A binder for N utilization substance protein B (NusB), a transcription antitermination factor of the Enterobacteriaceae, faces a mixed surface. The helices at this site present aromatic and aliphatic side chains close beside aspartates, glutamates and lysines. Covering the nonpolar groups releases ordered water, but covering a charge is costly unless a partner replaces the water it loses. All structures and binding outcomes described here are computed predictions, and none has been measured.

The target sequence is: MLNTSFLAEQDVKDVDVLYFRELLAGVATNTAYLDGLMKPYLSRLLEELGQVEKAVLRIALYELSKRSDVPYKVAINEAIELAKSFGAEDSHKFVNGVLDKAAPVIRPNKK

The starting nanobody, numbered sequentially along its chain, is: EVQLVESGGGLVQPGGSLTLSCAASGFDFEDYYMAWYRQAPGKKRELVAYISYSGRTNYMDSVKGRFTISRDNAKNSVYLQMNSLRAEDTAVYYCAKVSFWALVLGLPNLIYWGQGTLVTVSS

Computed backbone of the complex, before any changes:
């Protein structure tokens, strides 16, 4: 169980719960596509990525490619926050480096 | 570094009103969900209200219709207007910078907290 011992169960609006569920489903059913979006910018093989780095990149790339309603900076910043919280000490730098290269290709207007 | 400074707490009688303010710095304020949490003695800290980066709001059931969360991106500030206050609203109120993931998964590691401001509702 995540560190929730001091937090009460949170009341989350239905639209945010549905969005969360769509992210999980969208990533799960689009892994090959999402991995293809990041692959040109990886400094190592895809299978050599940590599980957190891989998951975080897939989520961000899904938002950037499939969710035009999510602002460019929001998708990137959320990925960096996840990497800082769950990744290794330098995971957020790696994630940011990959997204700096992939994101402008997916969204040239950076919106 | 992320800094969140709450103000506006105090002693108020039941039925009264208070406005809490939170000045934020150290991050791109407009890109994040912001929230108010509260913690009464001996209780777990609970989400009171949140506001998305686009201004969409949500409230815990017990405060709906009485509390209003708002944000001012030009001032990097978030507010909680509390009306019709009840004794059960007595708590330390915390402003929070919240990632979407912290919100939906209840992940304290993704929540950045202020020091809190005390609200006491008492005769």
């Amino acid at each position: 169980m995540l560190n929730t011992s001091f937090l009460a169960e949170q009341d989350v609006k239905d639209v945010d719960v549905l969005y969360f569920r769509e992210l999980l489903a969208g990533v799960a059913t689009n892994t090959a596509y999402l991995d293809g979006l990041m692959k040109p910018y990886l400094s190592r093989l895809l299978e050599e990525l940590g599980q957190v780095e891989k998951a975080v990149l897939r989520i961000a790339l899904y938002e950037l490619s499939k969710r035009s309603d999510v602002p460019y900076k929001v998708a990137i910043n959320e990925a960096i926050e996840l990497a800082k919280s769950f990744g290794a000490e330098d995971s957020h730098k790696f994630v940011n480096g990959v997204l700096d290269k992939a994101a402008p290709v997916i969204r040239p207007n950076k919106k | 570094e992320v800094q969140l400074v709450e103000s506006g707490g105090g002693l108020v009688q039941p039925g009264g009103s208070l406005t809490l303010s939170c000045a934020a710095s150290g991050f791109d304020f407009e890109d994040y969900y912001m929230a108010w949490y509260r913690q009464a003695p001996g209780k777990k800290r609970e989400l009171v209200a949140y506001i998305s980066y686009s201004g969409r709001t949500n409230y815990m059931d017990s405060v709906k219709g009485r509390f209003t969360i708002s944000r001012d991106n030009a001032k990097n500030s978030v507010y909680l207007q509390m009306n019709s206050l009840r004794a059960e609203d007595t708590a330390v109120y915390y402003c929070a910078k919240v990632s979407f993931w912290a919100l939906v998964l209840g992940l304290p590691n993704l929540i950045y907290w202020g020091q809190g401001t005390l609200v006491t509702v008492s005769s």

In the starting model, the binder's CDR3 loop lies against target F20, L23, L82 and F86. CDR2 faces the target stretch from D11 to D16, and CDR1 reaches target K73, V74, N77 and E81. Each trial mutates the running best, initially this design, and is compared with it.

Trial 1 combines R56N and N58E in CDR2, and predicted binding is far weaker. Beforehand, binder R56 forms a salt bridge with target D16, while binder N58 hydrogen-bonds to the backbone of target D11. The mutant has no reliable pose to inspect. Removing a positive charge and adding a negative one beside these aspartates plausibly costs attraction, although the two mutations cannot be separated.

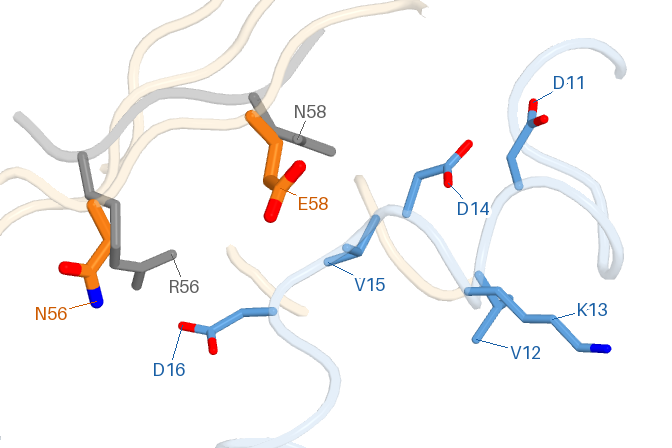
R56N and N58E are shown with old side chains in gray, new ones in orange, and target residues D11 to D16 in blue. In every panel, a dashed line is a polar contact in that particular model; a bond that most other predictions lack is treated as absent in the text.

Trial 2 makes F100A in CDR3, which is predicted to diminish binding greatly. Binder F100 rests against target D16, Y19 and F20, and its backbone hydrogen-bonds to target E78. With alanine, the nanobody cannot be placed with confidence. A methyl group covers little of the area that a phenyl ring does, so this single mutation suggests that the ring anchors the loop.

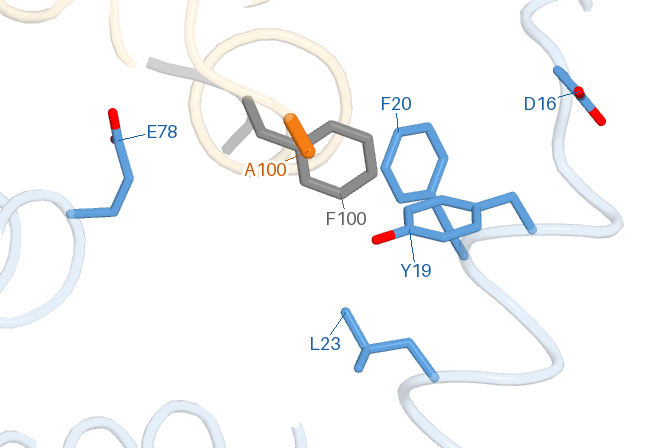
F100A is shown with target D16, Y19, F20, L23 and E78.

Trial 3 pairs F100N with N109L, and the calculation strongly disfavors the result. Binder N109, also in CDR3, only grazes target S85 beforehand, and again no dependable pose emerges. Given the alanine result, losing the ring at position 100 could be explanation enough. The effect of the leucine remains unknown.

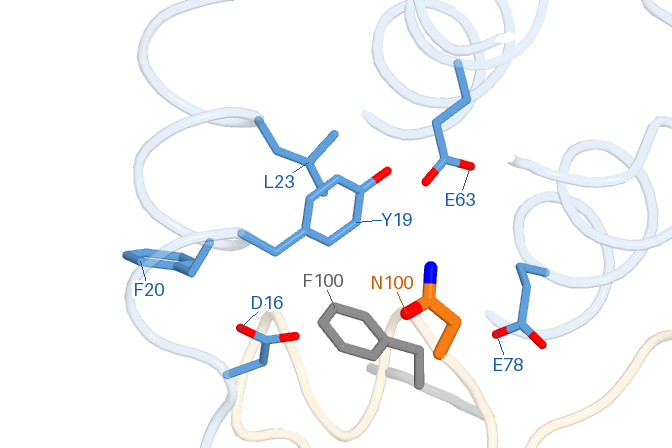
F100N is shown with target D16, Y19, F20, L23, E63 and E78.

Trial 4 introduces N109T alone, and predicted binding is essentially unchanged. The threonine makes only glancing contact with target L2 and S85, much as asparagine does with S85. This peripheral position appears to accept either small polar side chain. The starting design remains the running best.

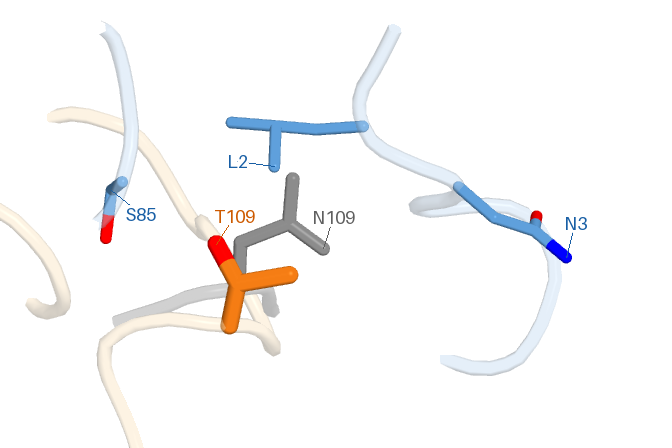
N109T is shown with target L2, N3 and S85.

Trial 5, carrying N58K and V104L, is expected to be a much weaker binder. Lysine gives up the asparagine's contacts with target D11 and K13 and finds no lasting partner. In CDR3, leucine keeps the valine's contact with target F20 and adds V17. However, the pose shifts, and binder Y32 loses its hydrogen bond to target E81. Either larger side chain could be disturbing the fit.

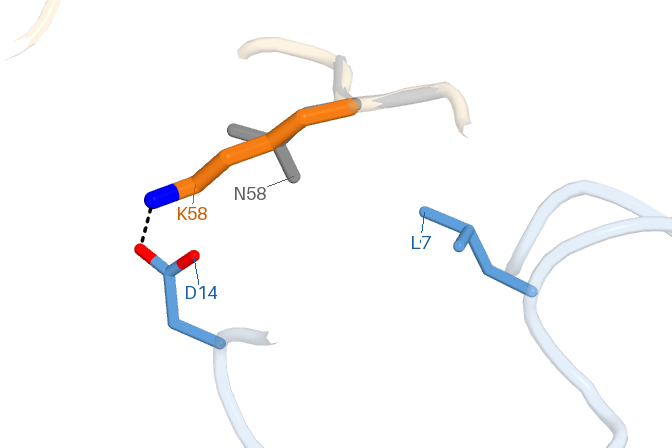
N58K is shown near target L7 and D14, with the old binder laid onto the new pose.

Trial 6 makes D31Y in CDR1, which is predicted to boost binding. The aspartate has a salt bridge to target K73, a hydrogen bond to N77 and contact with V74. Tyrosine instead lies against target P71, K73 and V74. As the pose adjusts, binder Y32 gains contact with target N77, while framework Y37 leaves target L7 and Q10. A ring covering proline, valine and the hydrocarbon part of lysine may be worth more than polar bonds that compete with water. D31Y enters the running best.

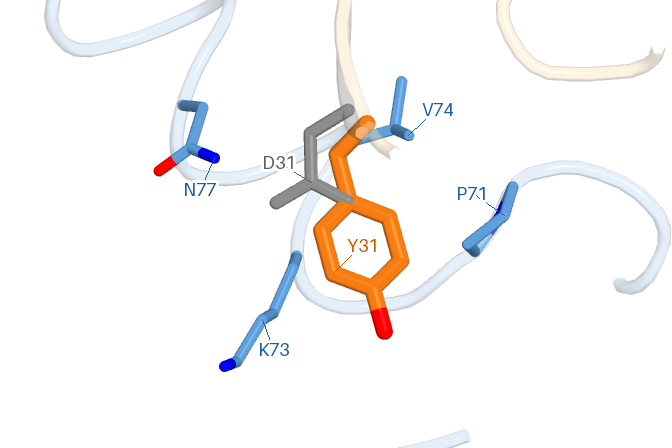
D31Y is shown with target P71, K73, V74 and N77.

Trial 7 combines Y31Q with V104W, and predicted binding is much weaker. Of the tyrosine's partners, glutamine retains only target P71. Tryptophan touches target V15, V17 and F20, where valine touches D16 and F20. The nanobody shifts, and its Y50 loses a hydrogen bond to target D16. Reduced coverage at position 31, excess bulk at 104, or both may be responsible.

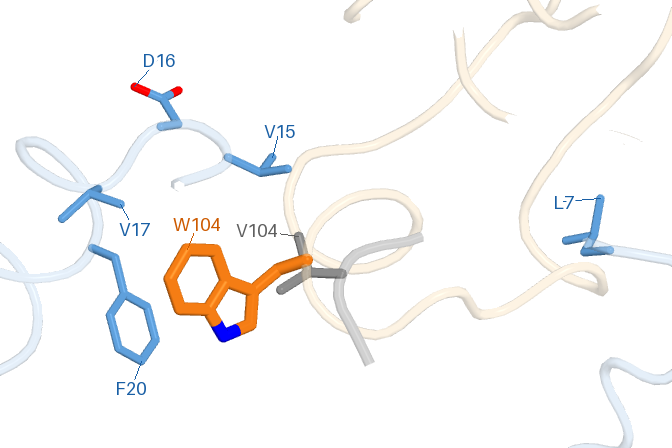
V104W is shown with target L7, V15, D16, V17 and F20.

Trial 8 brings W101F and N109S into CDR3, a pair favored by the calculation. Phenylalanine keeps the tryptophan's contacts with target F20, L23, E78 and L82 but no longer reaches I59. Binder N109 by now hydrogen-bonds to target S85, and serine makes that link through its backbone. The smaller ring may seat more easily among these side chains, but neither mutation can be credited alone. Both are carried forward.

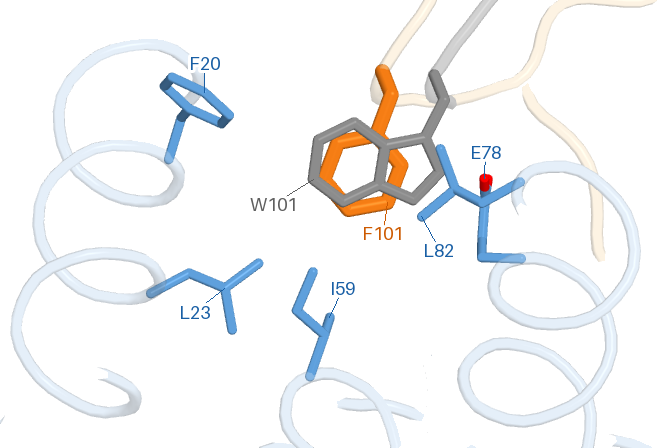
W101F is shown with target F20, L23, I59, E78 and L82.

Trial 9 makes R56H, and the design is expected to bind about as well as the running best. Histidine preserves contact with target V15 and replaces the salt bridge to D16 with a hydrogen bond and close packing. A polar partner for that aspartate may therefore suffice without a full positive charge. The running best keeps R56.

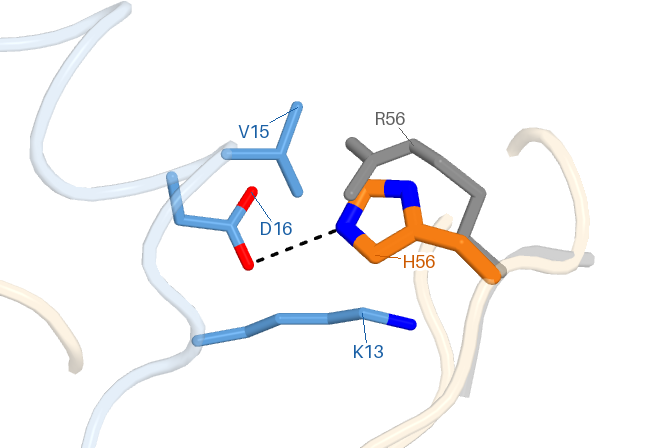
R56H is shown with target K13, V15 and D16.

Trial 10 introduces K97H at the base of CDR3, which is predicted to diminish binding. Lysine forms a salt bridge with target E81, whereas histidine holds no consistent contact, and binder Y32 also stops packing against that glutamate. Histidine, shorter and mostly neutral, probably lacks the reach and charge needed here. K97 is retained.

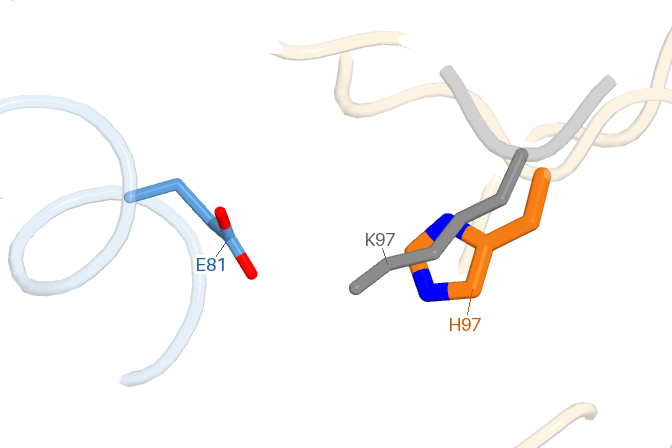
K97H is shown with target E81.

Trial 11 makes G106P in CDR3, and predicted binding is stronger. Glycine only brushes target Q10, and proline has no persistent target contact. Framework contacts with target F6, L7 and Q10 are also lost, so the contacts do not explain the gain. One possibility is that proline restricts the backbone and lowers the cost of ordering the loop. G106P joins the running best.

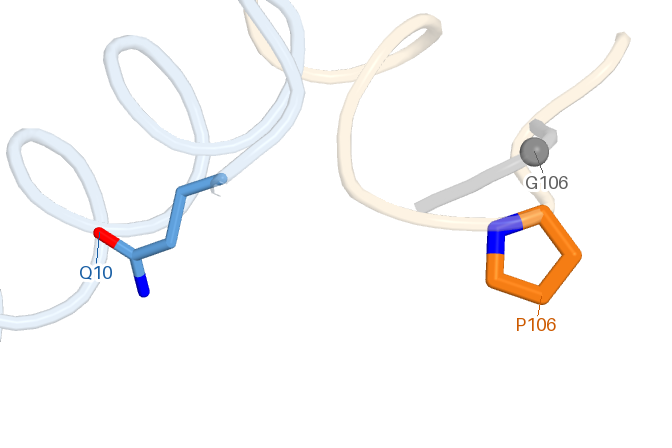
G106P is shown with target Q10.

Trial 12 reverses a CDR1 charge with D28K and is strongly disfavored by the calculation. The aspartate lies at the fringe of target K73 and N77. Lysine makes no steady contact, and binder N58 loses touch with target K13. These small changes hardly account for so large an effect, though repulsion from target K73, which needs no direct contact, may contribute.

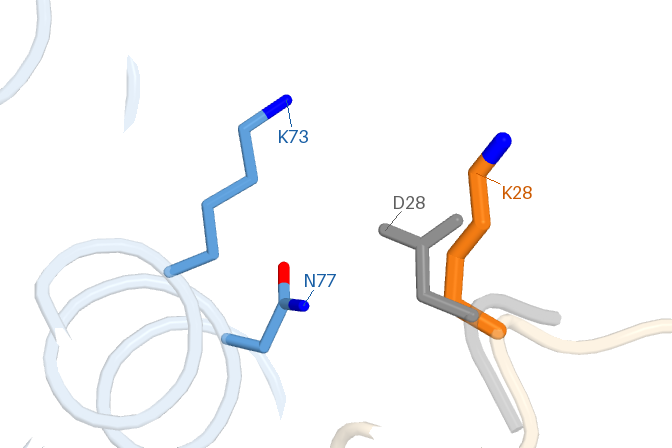
D28K is shown with target K73 and N77.

Trial 13, with Y50I and N58D in CDR2, is expected to be a weaker binder. Isoleucine touches target V12 but cannot replace the tyrosine's hydrogen bond to D16. In a shifted pose, binder residue 58 leaves target K13 and hydrogen-bonds to the backbone of D11 and V12, bringing its new carboxylate near that of D11. The lost hydroxyl and the adjacent like charges plausibly outweigh the new bonds.

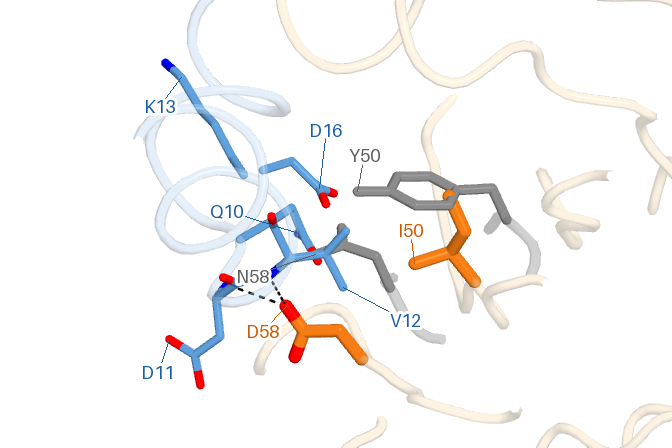
Y50I and N58D are shown with target Q10, D11, V12, K13 and D16.

Trial 14 combines F100H and F101H, which together are predicted to diminish binding sharply. Both histidines hydrogen-bond to target E63, and binder residue 100 keeps its contacts with target Y19 and E78. Neither histidine, however, preserves the phenylalanines' packing against target F20, L23 and L82. A flat ring alone seems insufficient on this patch, which apparently calls for a nonpolar one.

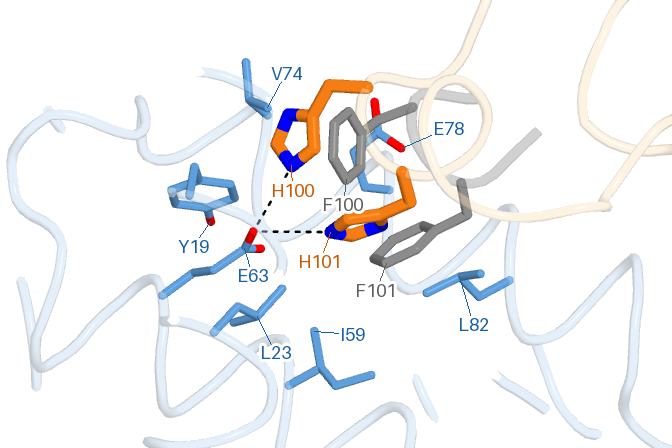
F100H and F101H are shown with target Y19, L23, I59, E63, V74, E78 and L82.

Trial 15 pairs Y32S in CDR1 with L107N in CDR3, and predicted binding is weaker. Tyrosine lies against target N77 and E81 and hydrogen-bonds to the latter, while serine engages neither, presumably because its hydroxyl falls short. Asparagine only skims target F86, against which leucine packs. Either loss could contribute.

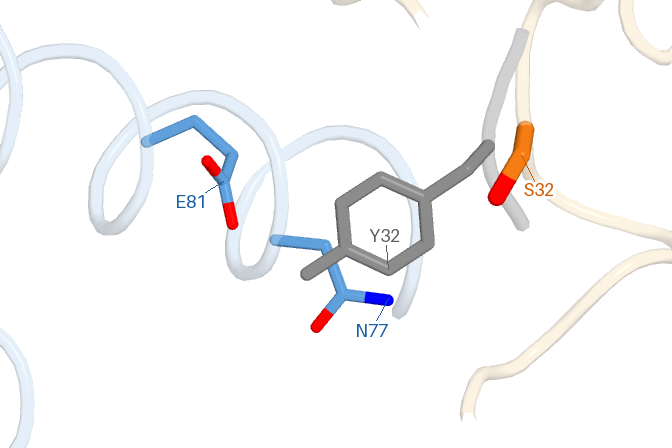
Y32S is shown with target N77 and E81.

Trial 16 makes L105F and L110Q in CDR3, and the calculation heavily disfavors them. Phenylalanine extends the leucine's contact with target F20 to F6 and F86. Binder L110 spans target E81, L82, S85 and F86, but glutamine keeps only S85, to which it hydrogen-bonds, and the pose shifts. Lost nonpolar packing at 110 is a plausible cause, though crowding at 105 cannot be excluded.

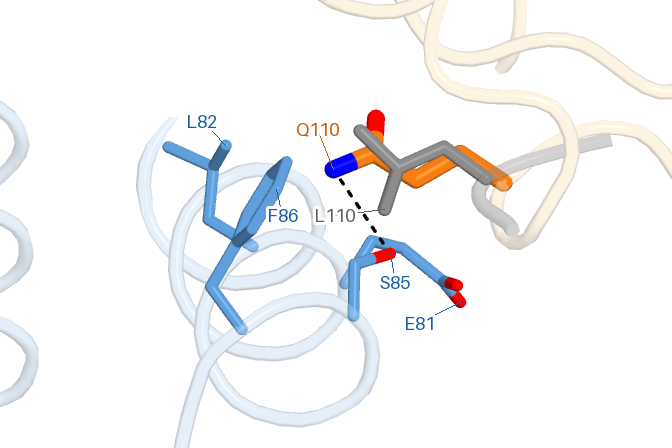
L110Q is shown with target E81, L82, S85 and F86.

The best design overall comes from trial 11 and carries D31Y, W101F, G106P and N109S. Its interface is modelled with confidence, and its predicted binding is far stronger than that of the starting design.

Its sequence is: EVQLVESGGGLVQPGGSLTLSCAASGFDFEYYYMAWYRQAPGKKRELVAYISYSGRTNYMDSVKGRFTISRDNAKNSVYLQMNSLRAEDTAVYYCAKVSFFALVLPLPSLIYWGQGTLVTVSS

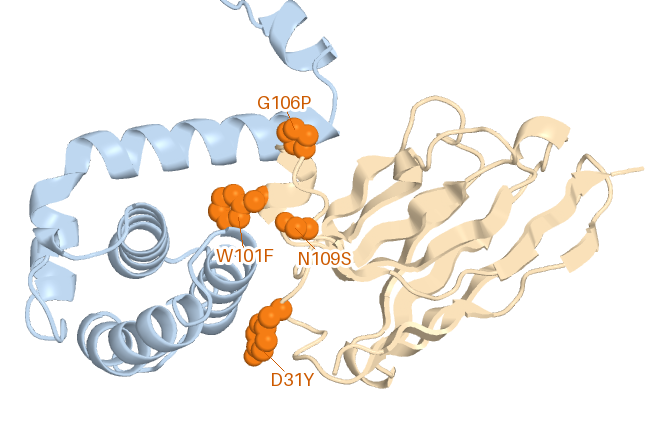
The final complex is shown with the target in pale blue, the binder in pale orange, and the side chains changed by D31Y, W101F, G106P and N109S as orange spheres.

For this target, the predictions favor a nonpolar CDR3 core ringed by polar partners. Binder F100 and F101 cover target Y19, F20, L23 and L82, with the clearest evidence for the ring at 100. Aliphatic residues at binder positions 104, 105, 107 and 110 extend the cover across target F20 and F86. Around this core, target D16 is met by binder Y33, Y50 and either arginine or histidine at 56, and target E81 by binder K97, Y32 and Y112. The predictions also favor tyrosine at binder position 31, against target K73 and V74, and proline at binder position 106, while tolerating small polar residues at 109.

They disfavor removing the binder's ring at 100, exchanging its lysine at 97 for histidine, and placing lysine at 28, near target K73. With less certainty, because these mutations come in pairs, they advise against charged residues at binder position 58, extra bulk at 104 or 105, loss of the tyrosines at 32 and 50, and polar replacements in the nonpolar core, even ones that form new hydrogen bonds.